Student: The target is a 4-vinyl reductase 4VR domain-containing protein from Geobacteraceae, possibly just one domain of it.

Its sequence is: MLVVGKPAPDQAQQIERGAMGQKLVESLRIREPQDVFTRFSESFAIVRWNIRPAEGGFAAEADYCALSSQAKMMGAPSPCRHYCLEALAEAVQALSSKSRFKVCETLWEGERCRVEVT

The starting minibinder is: SSSSSSAKKAFKKLFKALIKAQKKELKKVKKEAKSGSTEKLEKKIKEYEDLIKELEKFEDFFLDLYDD

In silico complex, binder last:
Amino acid sequence: MLVVGKPAPDQAQQIERGAMGQKLVESLRIREPQDVFTRFSESFAIVRWNIRPAEGGFAAEADYCALSSQAKMMGAPSPCRHYCLEALAEAVQALSSKSRFKVCETLWEGERCRVEVT
Amino acid sequence: SSSSSSAKKAFKKLFKALIKAQKKELKKVKKEAKSGSTEKLEKKIKEYEDLIKELEKFEDFFLDLYDD
Repeated sequence: MLVVGKPAPDQAQQIERGAMGQKLVESLRIREPQDVFTRFSESFAIVRWNIRPAEGGFAAEADYCALSSQAKMMGAPSPCRHYCLEALAEAVQALSSKSRFKVCETLWEGERCRVEVT
Repeated sequence: SSSSSSAKKAFKKLFKALIKAQKKELKKVKKEAKSGSTEKLEKKIKEYEDLIKELEKFEDFFLDLYDD
């Protein structure tokens, strides 16, 4: 997470970069970008991600998510981008820093979550 | 990007509410099962218990991510 405002001294800022993504990767013992999604699903049975082939990489899709479903029913703000997808994106980029993480659709707005990683 | 403290507070509020809602539904199913437990009701109880456990695990894990 980047600190807003003045850059911190070079060493402090460098140490904190990517900490959330790296922490996720280490905690779930993830080796490869696809495993970010499948290990997440294995660790938290809130959402089930399925991996699909895609040009230049892969896609991850989920057609149900308890988090999104329950948040909608309660009239709460969307949890998808800030409490799920951002963490997954940081984890993918911790494993493959040059990968693009594209959110194509979310269950909040559509019929599925779909992410393309290239 | 938003404030880390504000995002953490919003996350905690959301997850506390989600977990509370599931616990309320579980209590209802358990009360129904007292009148006549069936295999269907027992499965439903386990499903709610498992979901609550998963939501609590998810909450704990993600709060740690916010704390760095």

Where does it sit?

Tutor: Its two helices cover a largely hydrophobic site, including target helix residues L24, F40, L67 and M74 and loop residues F44, I46 and Y83. All structures and effects here are computed, not measured, with effects coming from comparisons of predicted interfaces. Each step modifies the incumbent, the best design so far.

Student: What does D to E at position 68 do? The binder's terminal aspartate only grazes target A19 and K23.

Tutor: The replacement is predicted to be neutral, so it is not kept. Glutamate forms a salt bridge with K23, but such pairs often add little near solvent.

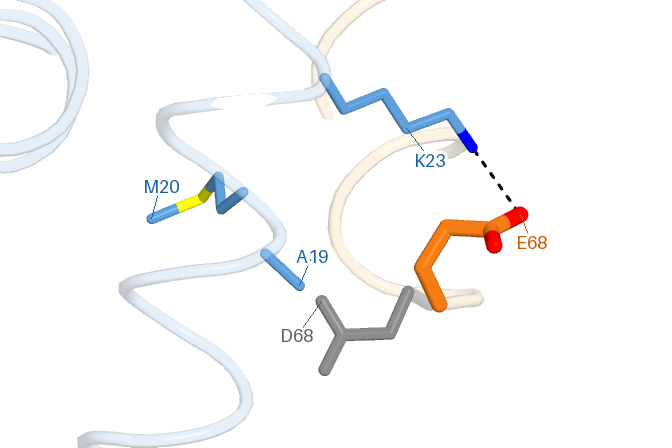
D to E at position 68 near target A19, M20 and K23, with the old side chain gray, the new orange and target residues blue. Throughout, dashed lines are the polar contacts of just the one model drawn; some don't hold up in repeat predictions, and the text doesn't count them.

Student: Next come S to W at position 2, L to M at 14, A to M at 17 and L to Q at 65. Binder S2 has no stable partner, L14 meets target P79 and Y83, A17 meets M74, and L65 meets M20, K23 and L24.

Tutor: This scores below the incumbent and has no reliable pose. Making position 65 polar may weaken hydrophobic packing, but no replacement is isolated.

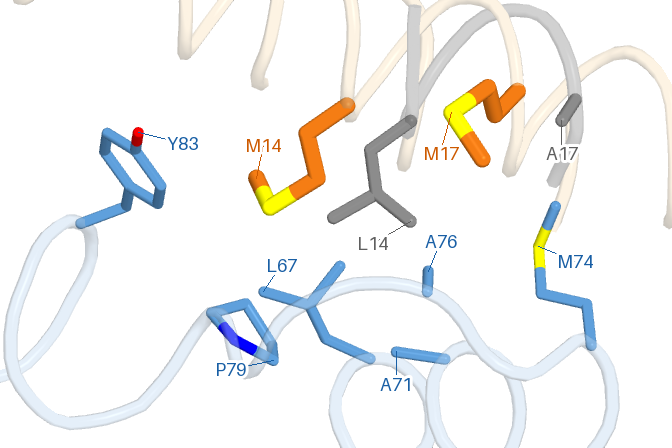
L to M at position 14 and A to M at 17, near target M74, P79 and Y83.

Student: And F to M at position 11, where the ring rests against target Y83?

Tutor: The prediction is neutral. Methionine also packs there, so an aromatic ring seems unnecessary.

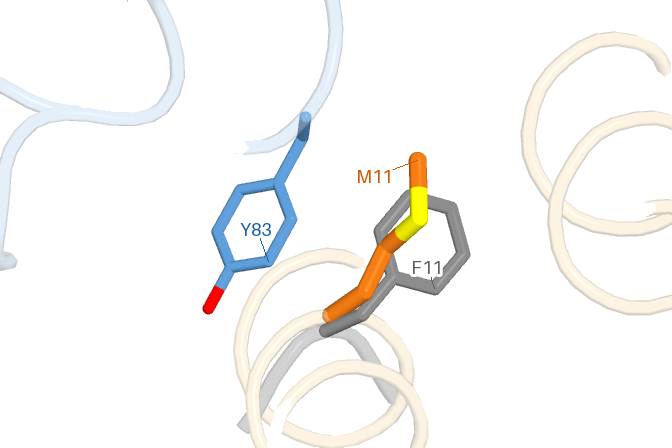
F to M at position 11, beside target Y83.

Student: Binder F58, in the second helix, lies among target F40, F44, I46 and L67. What about F to K at position 58?

Tutor: It is predicted to be deleterious, and the binder cannot be placed confidently. Burying a charge among those hydrophobic groups is probably costly.

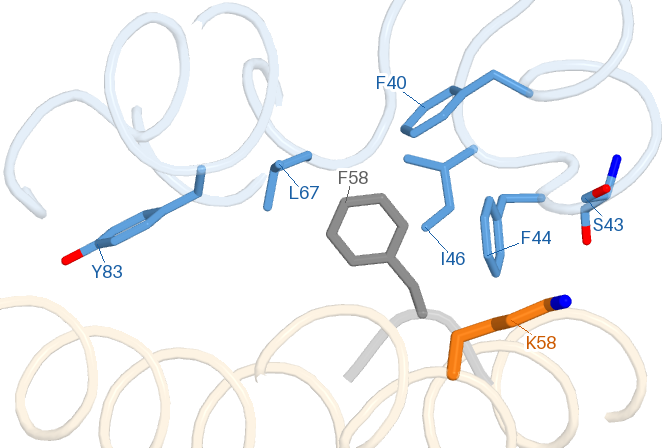
F to K at position 58, overlaid on the earlier pose near target F40, F44, I46 and L67.

Student: Now take S to I at position 4, A to I at 7, K to R at 57 and F to Q at 61. Binder S4 has no steady contact, A7 has a backbone hydrogen bond to target Y83, K57 bonds to the S43 backbone and touches F44, and F61 contacts L24, S27, L28 and F44.

Tutor: The set scores far below the incumbent, with an uncertain pose. Losing the ring at 61 is a plausible cause, though this step cannot separate the replacements.

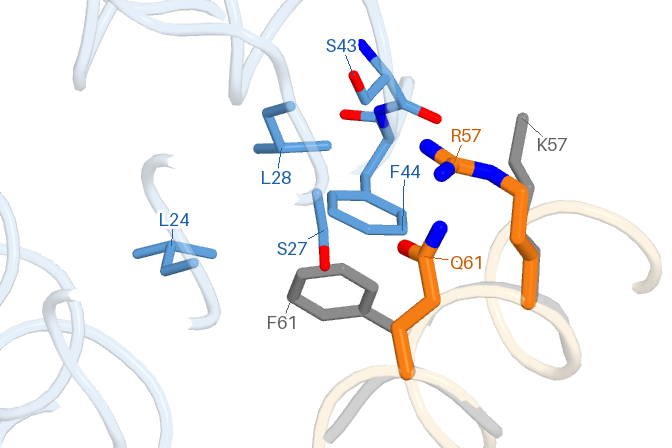
F to Q at position 61 and K to R at 57, overlaid on the earlier pose near target L24, L28 and F44.

Student: What about F to L at position 11, K to W at 57, F to I at 58 and F to L at 62? Binder F11 touches target Y83, K57 touches S43 and F44, F58 sits between F40, F44, I46 and L67, and F62 meets F40 and A87.

Tutor: Together they are predicted to be deleterious, and no dependable pose emerges. All the new residues are hydrophobic, so shape may matter too.

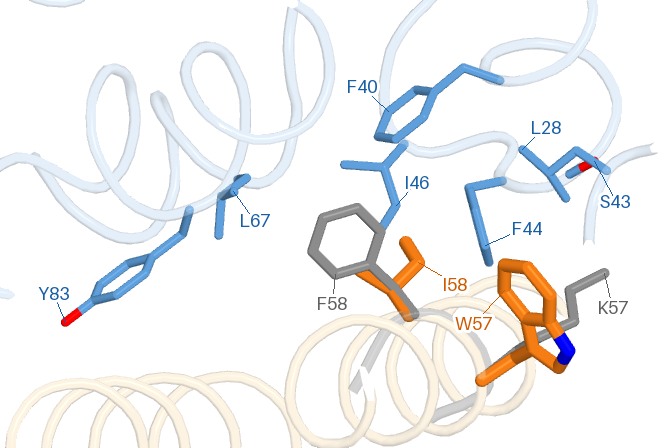
K to W at position 57 and F to I at 58, overlaid on the earlier pose near target F40, F44 and I46.

Student: How does F to Y at position 58 fare, in that cluster of target F40, F44, I46 and L67?

Tutor: It is predicted to be beneficial and becomes the incumbent. Tyrosine keeps that packing and hydrogen-bonds to the target Y83 backbone, so its hydroxyl probably finds a partner without sacrificing the ring's fit. Binder D68 also gains a salt bridge with target K23.

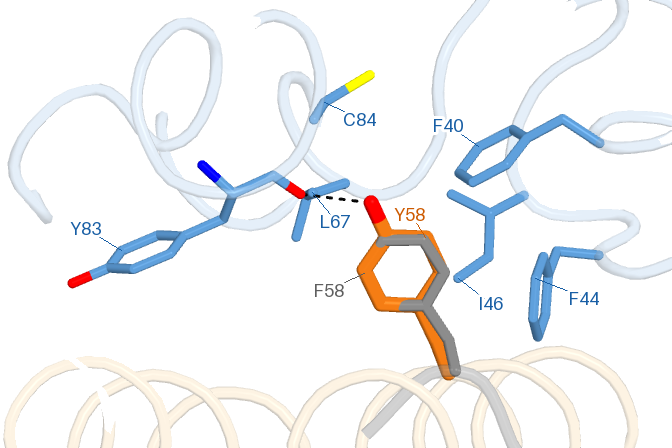
F to Y at position 58, among target F40, F44, I46, L67 and Y83.

Student: And F to Q at position 61 alone? That ring covers target L24, S27, L28 and F44.

Tutor: The predicted effect is strongly deleterious, leaving no trustworthy pose. Polar glutamine probably cannot replace the broad hydrophobic face. This could suffice to explain the earlier drop in the set containing it.

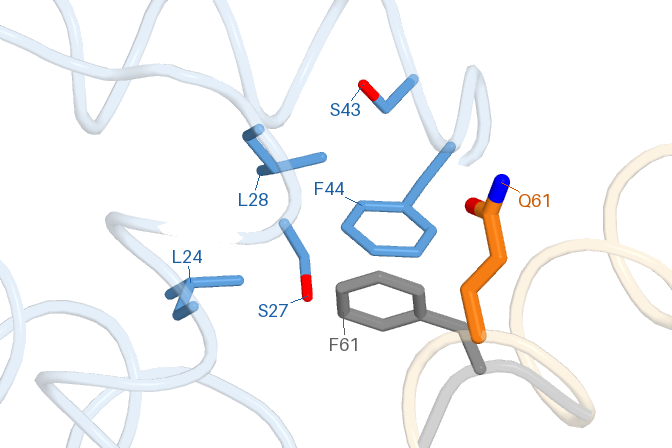
F to Q at position 61, overlaid on the earlier pose near target L24, S27, L28 and F44.

Student: Binder A10 only brushes target Y83. What does A to E at position 10 do?

Tutor: It scores level with the incumbent, which stays. Glutamate remains peripheral, and binder D68 loses its salt bridge at no evident cost.

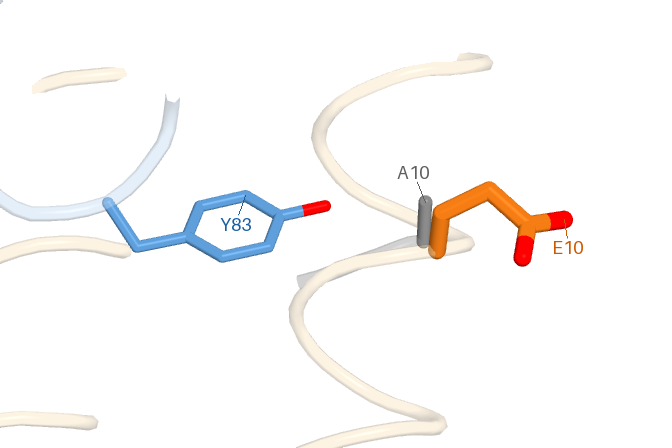
A to E at position 10, near target Y83.

Student: Consider A to M at position 10, Q to N at 22, E to A at 54 and F to W at 62. Binder A10 grazes target Y83, Q22 bonds to and packs against Q70, E54 bonds to the A45 backbone, and F62 meets F40, Y83 and A87.

Tutor: This combination scores below the incumbent. Binder M10 stays marginal, N22 keeps only the hydrogen bond, and A54 keeps only packing. W62 leaves target F40 and reaches M20 and H82. Any of these losses could contribute.

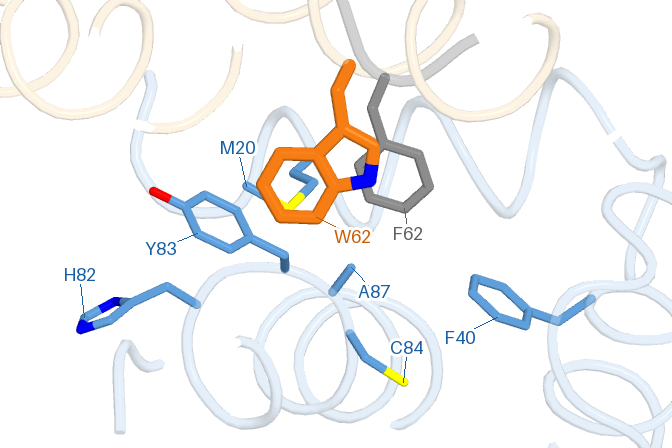
F to W at position 62, near target M20, F40, H82, Y83 and A87.

Student: And D to E at position 67, a binder tail residue with no regular partner?

Tutor: That is predicted to be neutral. Glutamate finds no partner either, and binder D68's salt bridge again proves dispensable.

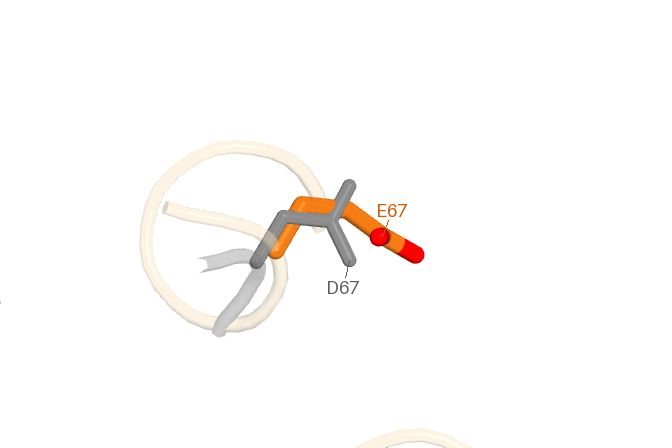
D to E at position 67, with the old binder overlaid on the new pose and no target residue close enough to draw.

Student: Next are A to S at position 10, F to L at 11, S to K at 35 and D to N at 68. Binder A10 skims target Y83, F11 packs against it, S35 has no lasting contact, and D68 pairs with K23.

Tutor: This scores far above the incumbent, and all four are carried forward. Binder L11 still packs against target Y83 and adds a backbone hydrogen bond, while binder Y66 gains contact with M20. S10 stays marginal, and neither K35 nor N68 holds a contact. Leucine may let the helix settle better, but no replacement can be credited alone.

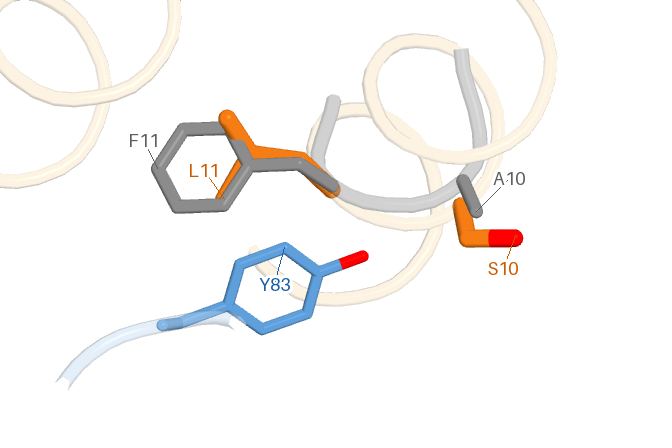
F to L at position 11 and A to S at 10, beside target Y83.

Student: What of L to D at position 11, L to M at 14, F to Y at 62 and D to R at 67? Binder L11 and L14 lean on target Y83, F62 touches F40, Y83, C84 and A87, and D67 has no steady partner.

Tutor: They are predicted to be strongly deleterious. Binder D11 and Y62 make hydrogen bonds to target H82, M14 stays on Y83, and R67 remains free. However, Y62 loses F40, C84 and A87, and binder F15 loses L67. The new bonds probably cannot repay the lost packing.

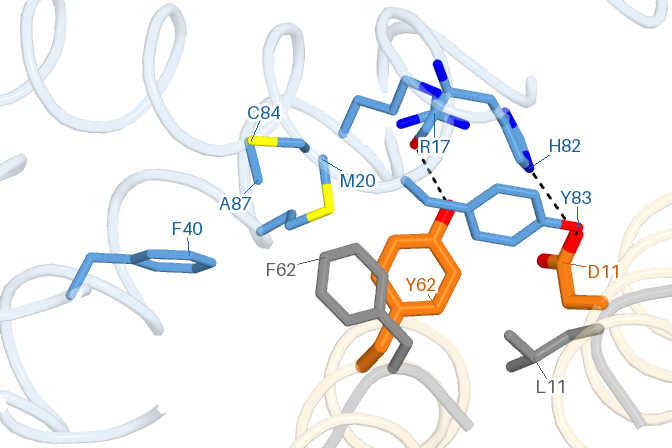
F to Y at position 62 and L to D at 11, near target F40, H82, Y83 and A87.

Student: And F to E at position 62 alone, against target F40, Y83, C84 and A87?

Tutor: It scores far below the incumbent, without a credible pose. This mostly nonpolar pocket probably cannot accommodate a carboxylate.

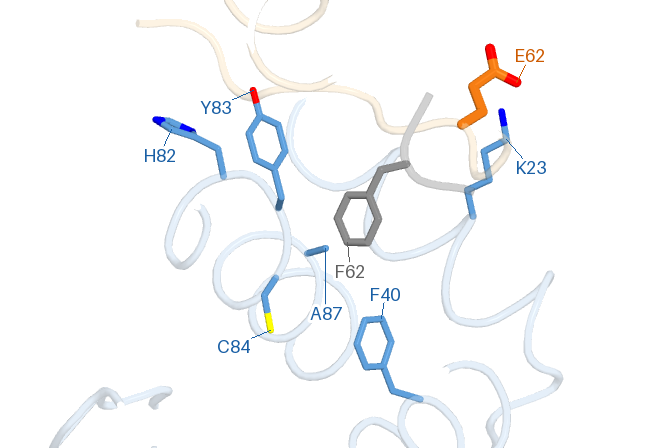
F to E at position 62, overlaid on the earlier pose near target F40, Y83, C84 and A87.

Student: Then come F to Y at position 15, L to Q at 18, E to D at 54 and D to N at 67. Binder F15 touches target L67, L18 touches Q70 and M74, E54 touches A45 and I46, and D67 lacks a partner.

Tutor: The prediction is strongly deleterious, and the pose changes. Binder Y15 now meets target H82, Y83 and A87, Q18 bonds to E86, and D54 touches P77, while N67 stays free. The original arrangement seems to lose its support.

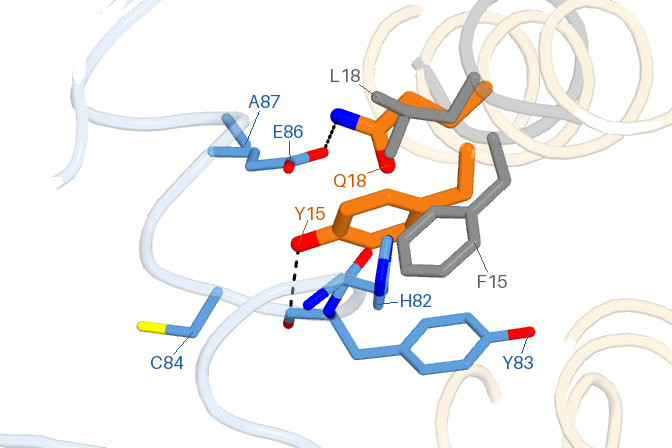
L to Q at position 18 and F to Y at 15, with the old binder overlaid on the new pose near target H82, Y83 and E86.

Student: What about A to S at position 17, which lies against target M74?

Tutor: Its predicted effect is neutral, so alanine stays. Serine keeps the contact, probably because it is similarly small.

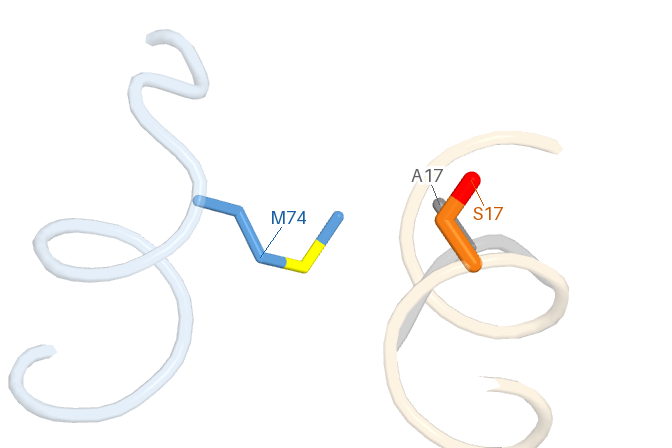
A to S at position 17, beside target M74.

Student: And F to M at position 62, in the pocket of target F40, Y83, C84 and A87?

Tutor: Methionine scores below the incumbent. It retains only Y83, and binder Y58 loses target L67. Hydrophobicity alone seems insufficient without phenylalanine's shape.

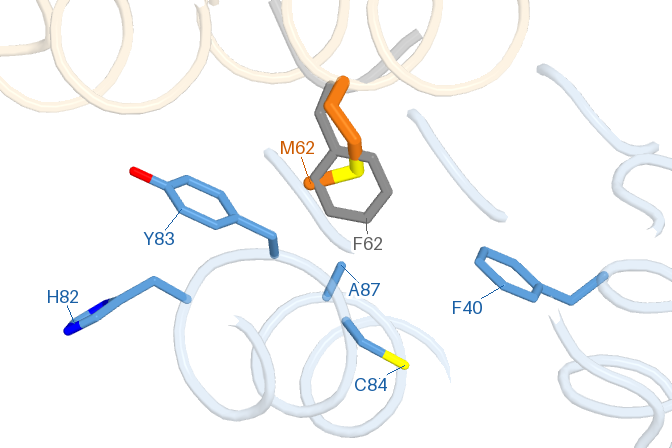
F to M at position 62, near target F40, Y83, C84 and A87.

Student: How does L to Q at position 18 do alone? The leucine packs against target Q70 and M74.

Tutor: It is predicted to be strongly deleterious. Glutamine keeps both contacts and bonds to the target L67 backbone, while binder A17 loses M74. Stripping water from the amide may cost more than that bond returns.

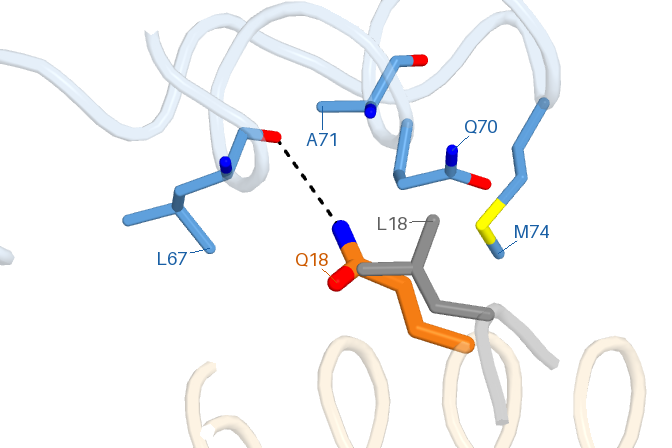
L to Q at position 18, near target L67, Q70, A71 and M74.

Student: Which design is best overall?

Tutor: The one carrying S10, L11, K35, Y58 and N68. It scores far above the start, with a confidently predicted interface.

Its sequence is: SSSSSSAKKSLKKLFKALIKAQKKELKKVKKEAKKGSTEKLEKKIKEYEDLIKELEKYEDFFLDLYDN

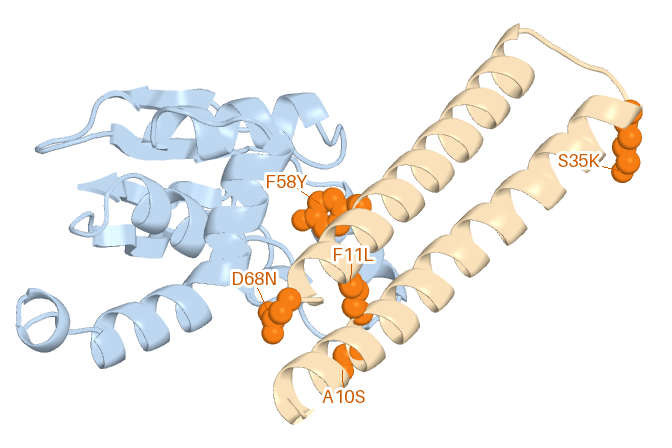
The final complex, with the target pale blue, the binder pale orange and side chains differing from the start as orange spheres.

Student: So what does this target want?

Tutor: The predictions favor a closely fitted hydrophobic core. Binder position 58 suits tyrosine, which packs among target F40, F44, I46 and L67 and bonds to the Y83 backbone. Phenylalanine is favored at 61, over target L24, L28 and F44, and at 62, against F40, Y83, C84 and A87. Leucine suits 18, beside target Q70 and M74, and probably 11, beside Y83, though its benefit is seen only in combination.

Binder positions 10, 17, 67 and 68 tolerate the polar replacements tried singly, and a salt bridge from the tail adds little. Avoid charge at 58 or 62, glutamine at 18 or 61, and trading core packing for extra hydrogen bonds.